Researcher: The target is the flagellar protein FlhE from Enterobacterales: MKRRVMAILALLPLMAQANDGAWSASARGPALSNAGVQASSQPLTASEKINGTMTLVYWRYELNGPAPAGLQARLCSSQRCVPLEGASGATRGLTNVSADEPLRFIFGVEGSGQLKRVLRVLNADVMVNYRGAQ

The starting antibody Fv, numbered sequentially along each chain, is: VH: EVQLVQSGAEVKKPGESLKISCKGSGYTFTDYYMGWVRQMPGEGLEWLGIINTLFLGTKYSPSFQGQVTISVDKSINTAYLHWSSLKASDTAMYFCARDTGLEFLSGRGGVLLGPWGQGTLVTVSS VL: EIQMTQSPSTLSASVGDRVTITCRASQSISNYLAWYQQKPGKAPKLLIYKASTLQSGVPSRFSASGSGTEFTLTISGLQPDDFATYYCQQYYSSPTAFGQGTKVEIK

Folding the sequences together gives this model.
Amino acid sequence: MKRRVMAILALLPLMAQANDGAWSASARGPALSNAGVQASSQPLTASEKINGTMTLVYWRYELNGPAPAGLQARLCSSQRCVPLEGASGATRGLTNVSADEPLRFIFGVEGSGQLKRVLRVLNADVMVNYRGAQ
Amino acid sequence: EVQLVQSGAEVKKPGESLKISCKGSGYTFTDYYMGWVRQMPGEGLEWLGIINTLFLGTKYSPSFQGQVTISVDKSINTAYLHWSSLKASDTAMYFCARDTGLEFLSGRGGVLLGPWGQGTLVTVSS
Amino acid sequence: EIQMTQSPSTLSASVGDRVTITCRASQSISNYLAWYQQKPGKAPKLLIYKASTLQSGVPSRFSASGSGTEFTLTISGLQPDDFATYYCQQYYSSPTAFGQGTKVEIK
Repeated sequence: MKRRVMAILALLPLMAQANDGAWSASARGPALSNAGVQASSQPLTASEKINGTMTLVYWRYELNGPAPAGLQARLCSSQRCVPLEGASGATRGLTNVSADEPLRFIFGVEGSGQLKRVLRVLNADVMVNYRGAQ
Repeated sequence: EVQLVQSGAEVKKPGESLKISCKGSGYTFTDYYMGWVRQMPGEGLEWLGIINTLFLGTKYSPSFQGQVTISVDKSINTAYLHWSSLKASDTAMYFCARDTGLEFLSGRGGVLLGPWGQGTLVTVSS
Repeated sequence: EIQMTQSPSTLSASVGDRVTITCRASQSISNYLAWYQQKPGKAPKLLIYKASTLQSGVPSRFSASGSGTEFTLTISGLQPDDFATYYCQQYYSSPTAFGQGTKVEIK
């Protein structure tokens, strides 16, 4: 299975210090056919090991059409999720998570039954700023 | 600290309704699945089902489908197990258990259970 | 549905013994296997996940191995606190399932 990594450009913050840095990753998002369940992206990972902790995380995803009413999205580390508003933004809710910990997008619609249209997340991207160790 | 506190022991007669509760604290309630496990006297653990606490979808063990209802009230961080009509065979210890958060759920629906409530003993006798 | 079979059902042992409990899945579950310890009147306690990963706070005398369909839990140097019932659980797919349990008794 091949993944395309697409760099997030043009809006990178100029906040990097010595030992600080950023990584980016992209994945195809999931499909969701039913309310009440969650759909998860593949893990979004740094390309190399990093010693440090996350600071500000930029995120973005694209849908195959209008968001269904009640769509909720979260960006999660292994033990903590932050809610996402809209289809792009930034969050400090993952501050101090290990800098190279994999992230996943989680999508769902509250309720039960089939959605009128399959929701497809065409692309999901992160750009993770981090502070280096020491 | 993560705590799951269950409602107290129940003594009921066949045909009565019952709703037992499991209140979570010390974590974000909607970040984790909540499950229920039955243990009949002197017997092993039986998975009843789970609920997605954010999106509210349920998945039941086929053996228990239609026999109990799992629900949540997100506003008070509480999950419920509900019988509309109890049977003597419902006599058991019932545990709530949260997913650990140590592994993300796959699309296959498996759940790794971590923190457990203290159990609620339900006795159904005539 | 994935069925989990534990053996033995009951095991008698002395303090200091090395004991081994086995768990067989009816089909491959990769490494999505957990082990729990339960004492009478208490909730189960997670010991091992991912077939071999020790949960935080669990003594190092507990170890586990396996993948696919065959899994083992080993207690090296059994202590008085270890007399309990042990369960395996597959969390590969829904419905998740427990083994029937192994009671470890003092002899």

Modeller: All structures and binding changes here are computed rather than measured, reflecting how a structure prediction rates each variant's interface.

Researcher: What does VH Tyr32Glu do in the first trial?

Modeller: The modelled interaction gets weaker. In CDR-H1, Tyr32 hydrogen bonds to the backbone of target Gln79, whereas the shorter, charged glutamate finds no lasting partner. VH Phe104 also loses its packing against target Cys76, Ser77 and Ser78. The starting design remains the parent sequence.

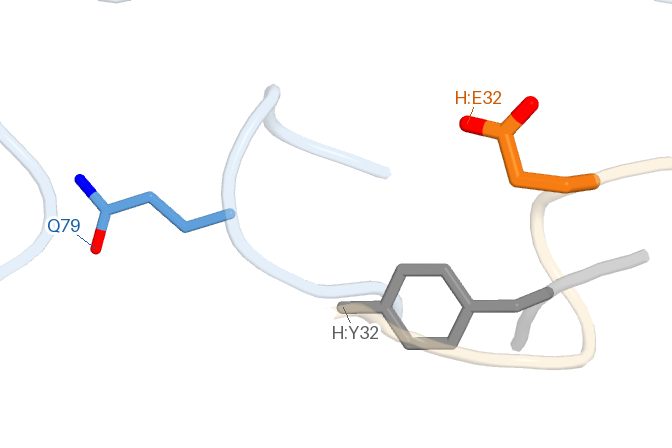
VH Tyr32Glu beside target Gln79, with the old side chain gray, the new one orange and the target blue. Dashes in these pictures mark polar contacts in a single prediction; the text goes by what most predictions agree on, which may be fewer bonds.

Researcher: What about VH Thr58Lys, Leu105Gly and Ser106Glu together?

Modeller: That variant ranks better and becomes the parent sequence. None of the old residues holds a target contact, and of the new ones only Glu106, in CDR-H3, grazes target Gln42. Target Ser78 now packs against VH Tyr32 and hydrogen bonds to it through its backbone, while VH Phe104 leaves target Ser77 and Ser78. The benefit may be indirect, and no single mutation can be credited.

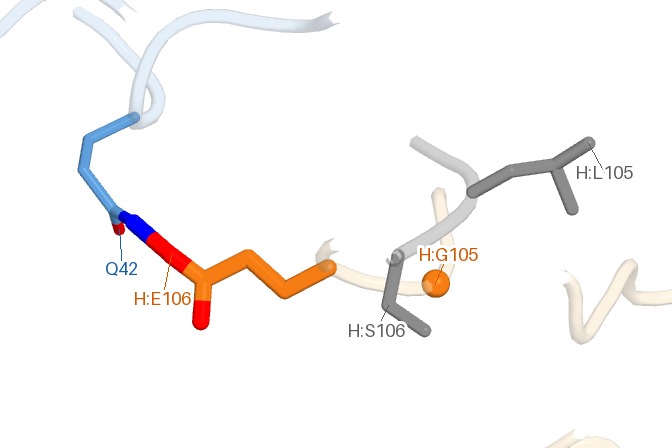
VH Ser106Glu and Leu105Gly with target Gln42, the earlier binder overlaid on the variant's pose.

Researcher: And VH Leu102Ala, in CDR-H3?

Modeller: It is predicted to bind more weakly, so leucine stays. Leucine rests against target Ser78, which alanine no longer reaches. VH Tyr32 loses both its contacts with that serine too, suggesting that the leucine's bulk helps seat the tyrosine.

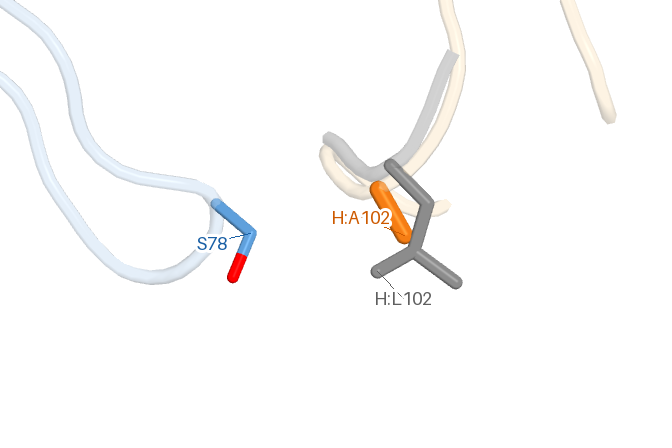
VH Leu102Ala beside target Ser78.

Researcher: How do VH Tyr33Asn, Leu56Phe and Gly57Thr fare?

Modeller: Together they rank far worse and are dropped. In the parent sequence, Tyr33 lies against target Gln38, Leu56 against target Glu110, and Gly57 shares a backbone hydrogen bond with target Gly36. The variant cannot be placed reliably, so its contacts are unknown. A branched threonine might strain a backbone suited to glycine, but any of the three could be responsible.

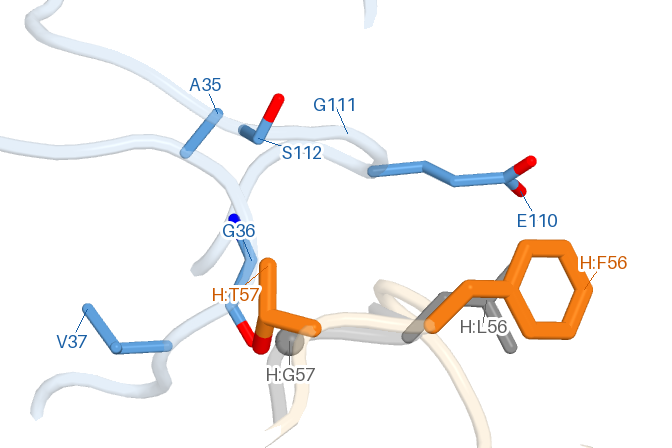
VH Gly57Thr and Leu56Phe overlaid on the earlier pose, near target Gly36, Val37, Glu110 and Gly111.

Researcher: What happens with VH Tyr32Asp?

Modeller: This mutation is predicted to be damaging, and tyrosine is kept. Aspartate loses the packing on target Ser78 and the hydrogen bonds to the Ser78 and Gln79 backbone. VH Asp31 also gives up its bond to the target Cys81 backbone, and VH Phe104 its contact with target Arg104. Both acidic replacements plausibly lack the ring's reach and the hydroxyl's ability to donate a hydrogen bond.

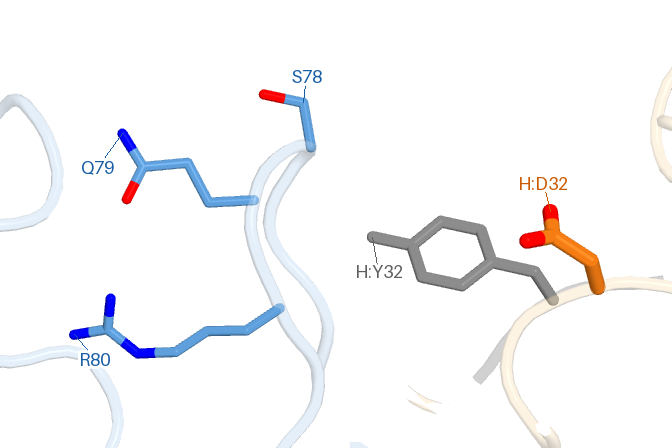
VH Tyr32Asp with target Ser78, Gln79 and Arg80.

Researcher: What about pairing VH Asn52Asp with Glu106Arg?

Modeller: The variant is expected to be a much weaker binder and is set aside. Asn52, in CDR-H2, hydrogen bonds to target Gln38, and Glu106 brushes target Gln42. No dependable pose emerges afterwards. One mutation removes an amide donor and the other reverses a charge, and their effects cannot be separated.

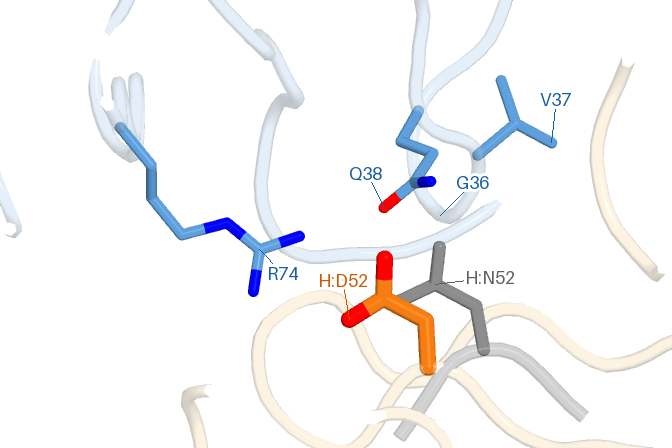
VH Asn52Asp with target Gly36, Val37, Gln38 and Arg74.

Researcher: And VH Leu54Phe with Leu56Val?

Modeller: The modelled interaction gets much weaker, so both CDR-H2 leucines stay. They lie against target Arg74 and Glu110 respectively, charged residues whose carbon stems offer nonpolar surface. The variant's placement is uncertain. Since both replacements are still hydrophobic, shape may matter at one or both sites.

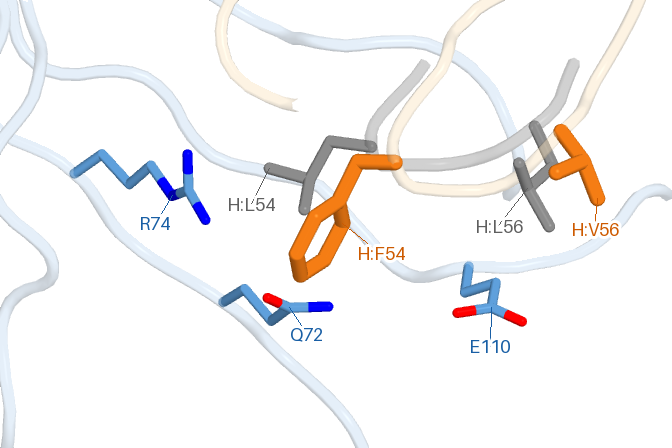
VH Leu54Phe and Leu56Val overlaid on the earlier pose, with target Gln72, Arg74 and Glu110.

Researcher: What comes of VH Asp31Thr, Gly101Thr and Phe104Leu?

Modeller: They rank far worse and are not kept. Thr31 still touches target Cys81 and gains a backbone hydrogen bond to target Gln38, but lacks aspartate's salt bridge to target Arg74. Thr101 loses glycine's faint contacts, and Leu104 loses the ring's packing on target Arg104 and Ile106. The whole binder shifts, and new contacts elsewhere apparently do not make up for these losses or for VH Tyr32 losing its bond to target Gln79 and its packing on Ser78.

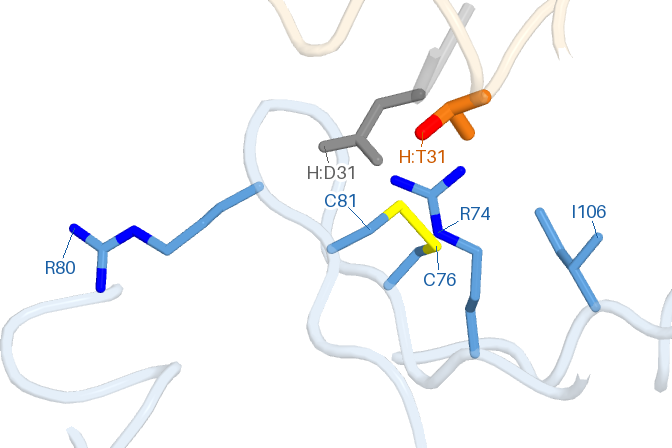
VH Asp31Thr with target Arg74, Cys76, Arg80, Cys81 and Ile106.

Researcher: How about VH Thr30Glu and Gly101Gln?

Modeller: The pair is predicted to bind more weakly, leaving the parent sequence unchanged. Glu30 turns a glancing contact with target Arg74 into a salt bridge, and Gln101 skims more of the target than glycine does, adding Ser77, Cys81 and Ile106. However, VH Tyr32 stops packing against target Ser78. An added salt bridge need not pay off, since burying charges costs them their interactions with water.

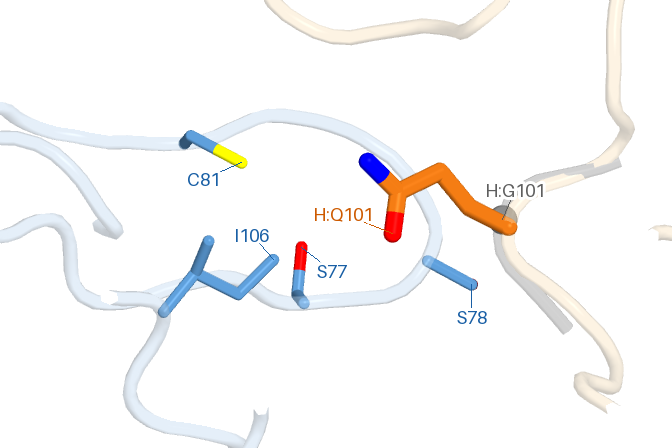
VH Gly101Gln with target Ser77, Ser78, Cys81 and Ile106.

Researcher: What do VH Asp31Glu and Leu54Tyr do?

Modeller: They are predicted to be very damaging, and neither is retained. Both original residues meet target Arg74, and Asp31 also contacts target Arg80 and Cys81. Enlarging both might crowd the arginine, although there is no trustworthy pose to confirm that.

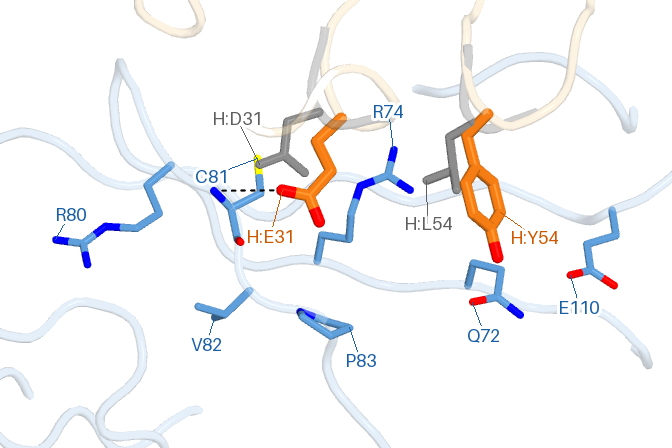
VH Asp31Glu and Leu54Tyr with target residues including Arg74, Arg80 and Cys81.

Researcher: And VH Thr100Ala alone?

Modeller: It ranks worse, so threonine stays. This CDR-H3 residue only grazes target Ser78, and alanine makes no persistent contact. VH Tyr32 again loses its packing on that serine, so the threonine may support the surrounding loops.

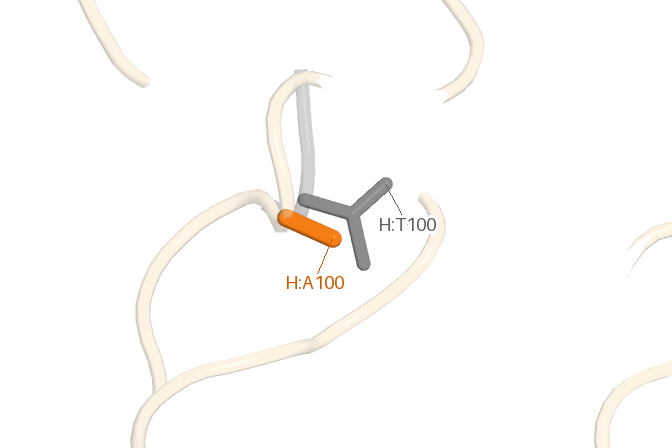
VH Thr100Ala, with no target residue near enough to draw.

Researcher: What is the effect of VH Phe55His?

Modeller: Binding is predicted to be much weaker, and the mutation is dropped. This CDR-H2 phenylalanine nestles among target Gly36, Gln38, Gln72 and Phe107 through Glu110, with a backbone hydrogen bond to target Gly111. The histidine variant has no reliable placement. Its smaller, more polar ring probably fills that pocket poorly.

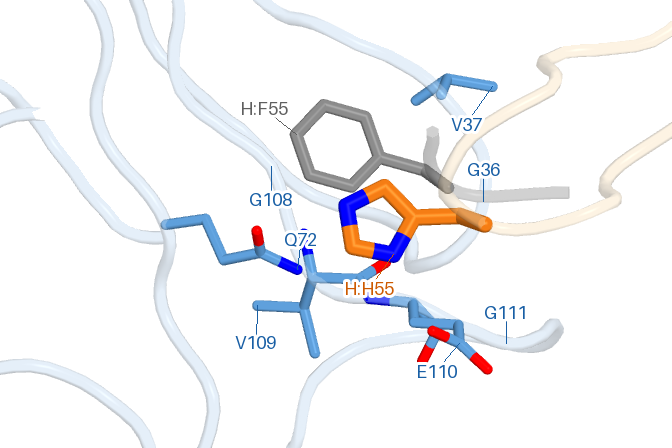
VH Phe55His overlaid on the earlier pose, near target Gly36, Gln72 and Gly108 through Gly111.

Researcher: What about VH Tyr33Gln?

Modeller: This variant is predicted to bind much more tightly and becomes the parent sequence. Glutamine packs against target Gln38 just as tyrosine does, so the contacts do not explain the gain. A slimmer, flexible side chain may simply fit more easily.

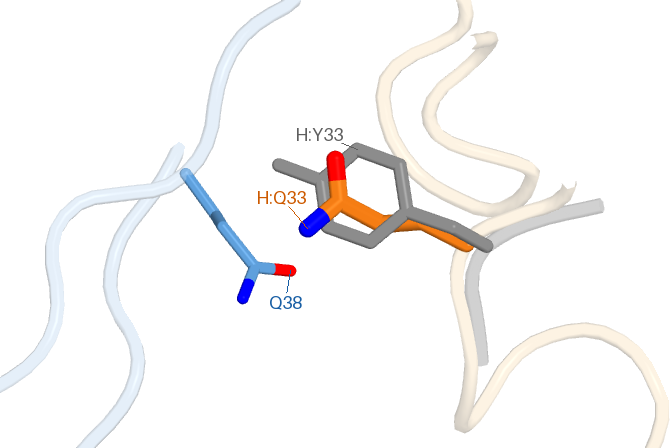
VH Tyr33Gln beside target Gln38.

Researcher: And VH Gln33Tyr with Glu106Ser?

Modeller: Those reversions rank far worse, so Gln33 and Glu106 stay. Tyrosine still meets target Gln38, but serine loses glutamate's packing on target Gln42. Target Arg104 also loses a salt bridge with VH Glu103 and a hydrogen bond with the VH Leu102 backbone. This agrees with the preference for Gln33, without isolating what Glu106 contributes.

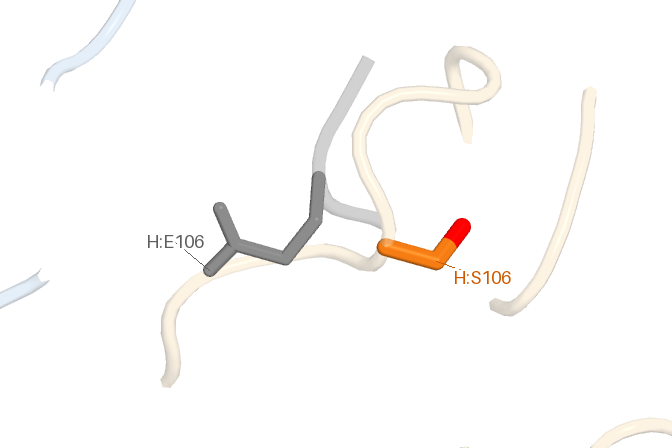
VH Glu106Ser, the earlier binder overlaid on the variant's pose, with no target residue near enough to draw.

Researcher: How do VH Phe55Tyr and Phe104Tyr fare?

Modeller: The modelled interaction gets stronger, and both join the parent sequence. Tyr55 keeps most of the pocket contacts, trading target Glu110 for Arg74, and adds hydrogen bonds to that arginine and the backbone of target Gln72 and Gly108. Tyr104 stays on target Arg104 and exchanges Ser40 for Ile106. VH Asp31 loses its salt bridge to target Arg74. A hydroxyl satisfying polar groups in the pocket is a plausible explanation, but neither mutation is tested alone.

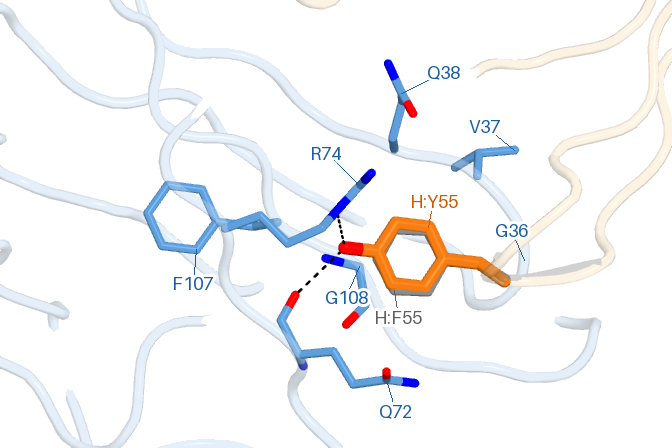
VH Phe55Tyr with target residues including Gln38, Gln72, Arg74 and Gly108.

Researcher: What about VH Gly57Gln with Leu102Tyr?

Modeller: This is expected to be a far weaker binder and is not adopted. Gly57 bonds backbone to backbone with target Gly36, while Leu102 contacts target Ser78 and Arg104. Larger side chains may not fit at one or both sites, but the variant's pose is too uncertain to tell.

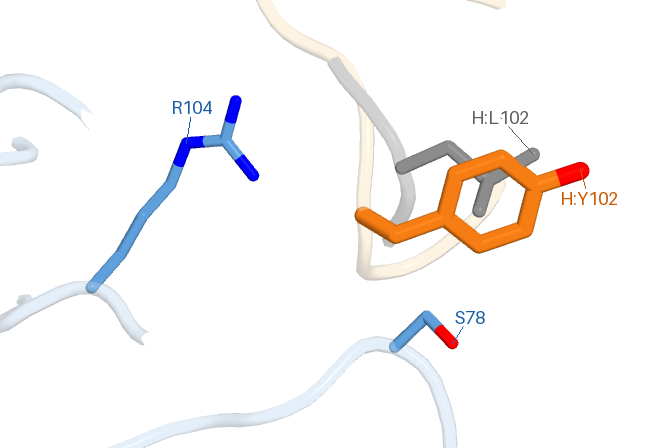
VH Leu102Tyr overlaid on the earlier pose, with target Ser78 and Arg104.

Researcher: Which design is best overall?

Modeller: The one carrying VH Tyr33Gln, Phe55Tyr, Thr58Lys, Phe104Tyr, Leu105Gly and Ser106Glu, with VL unchanged. It ranks far better than the start, and its interface is predicted with confidence.

Its sequence is: VH: EVQLVQSGAEVKKPGESLKISCKGSGYTFTDYQMGWVRQMPGEGLEWLGIINTLYLGKKYSPSFQGQVTISVDKSINTAYLHWSSLKASDTAMYFCARDTGLEYGEGRGGVLLGPWGQGTLVTVSS VL: EIQMTQSPSTLSASVGDRVTITCRASQSISNYLAWYQQKPGKAPKLLIYKASTLQSGVPSRFSASGSGTEFTLTISGLQPDDFATYYCQQYYSSPTAFGQGTKVEIK

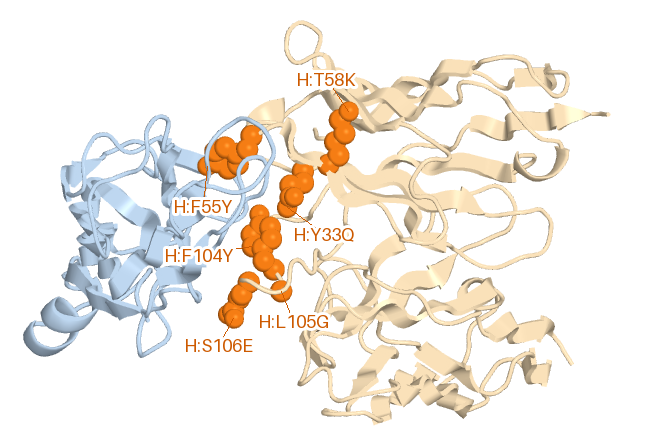
The final complex, with the target pale blue, the binder pale orange and side chains that differ from the start as orange spheres.

Researcher: What does this target want from a binder?

Modeller: The predictions favor an interface carried by the three VH loops. In CDR-H2, they favor a large aromatic at 55, with tyrosine adding hydrogen bonds in the pocket by target Gln72 and Gly108. Around it sit an amide at 52, leucines at 54 and 56, and glycine at 57, though these are only tested in combinations.

In CDR-H1, they favor glutamine over tyrosine at 33, probably aspartate at 31, and tyrosine at 32 against target Ser78 and Gln79, apparently supported by VH Thr100 and Leu102. In the best design, VH Glu103 and Tyr104 give target Arg104 an acidic and an aromatic partner, and VH Glu106 meets target Gln42.

They disfavor acids at VH 32, histidine at 55, and alanine at 100 or 102. Every combination that enlarges VH 54, 57 or 101 also ranks worse, so added bulk there deserves caution.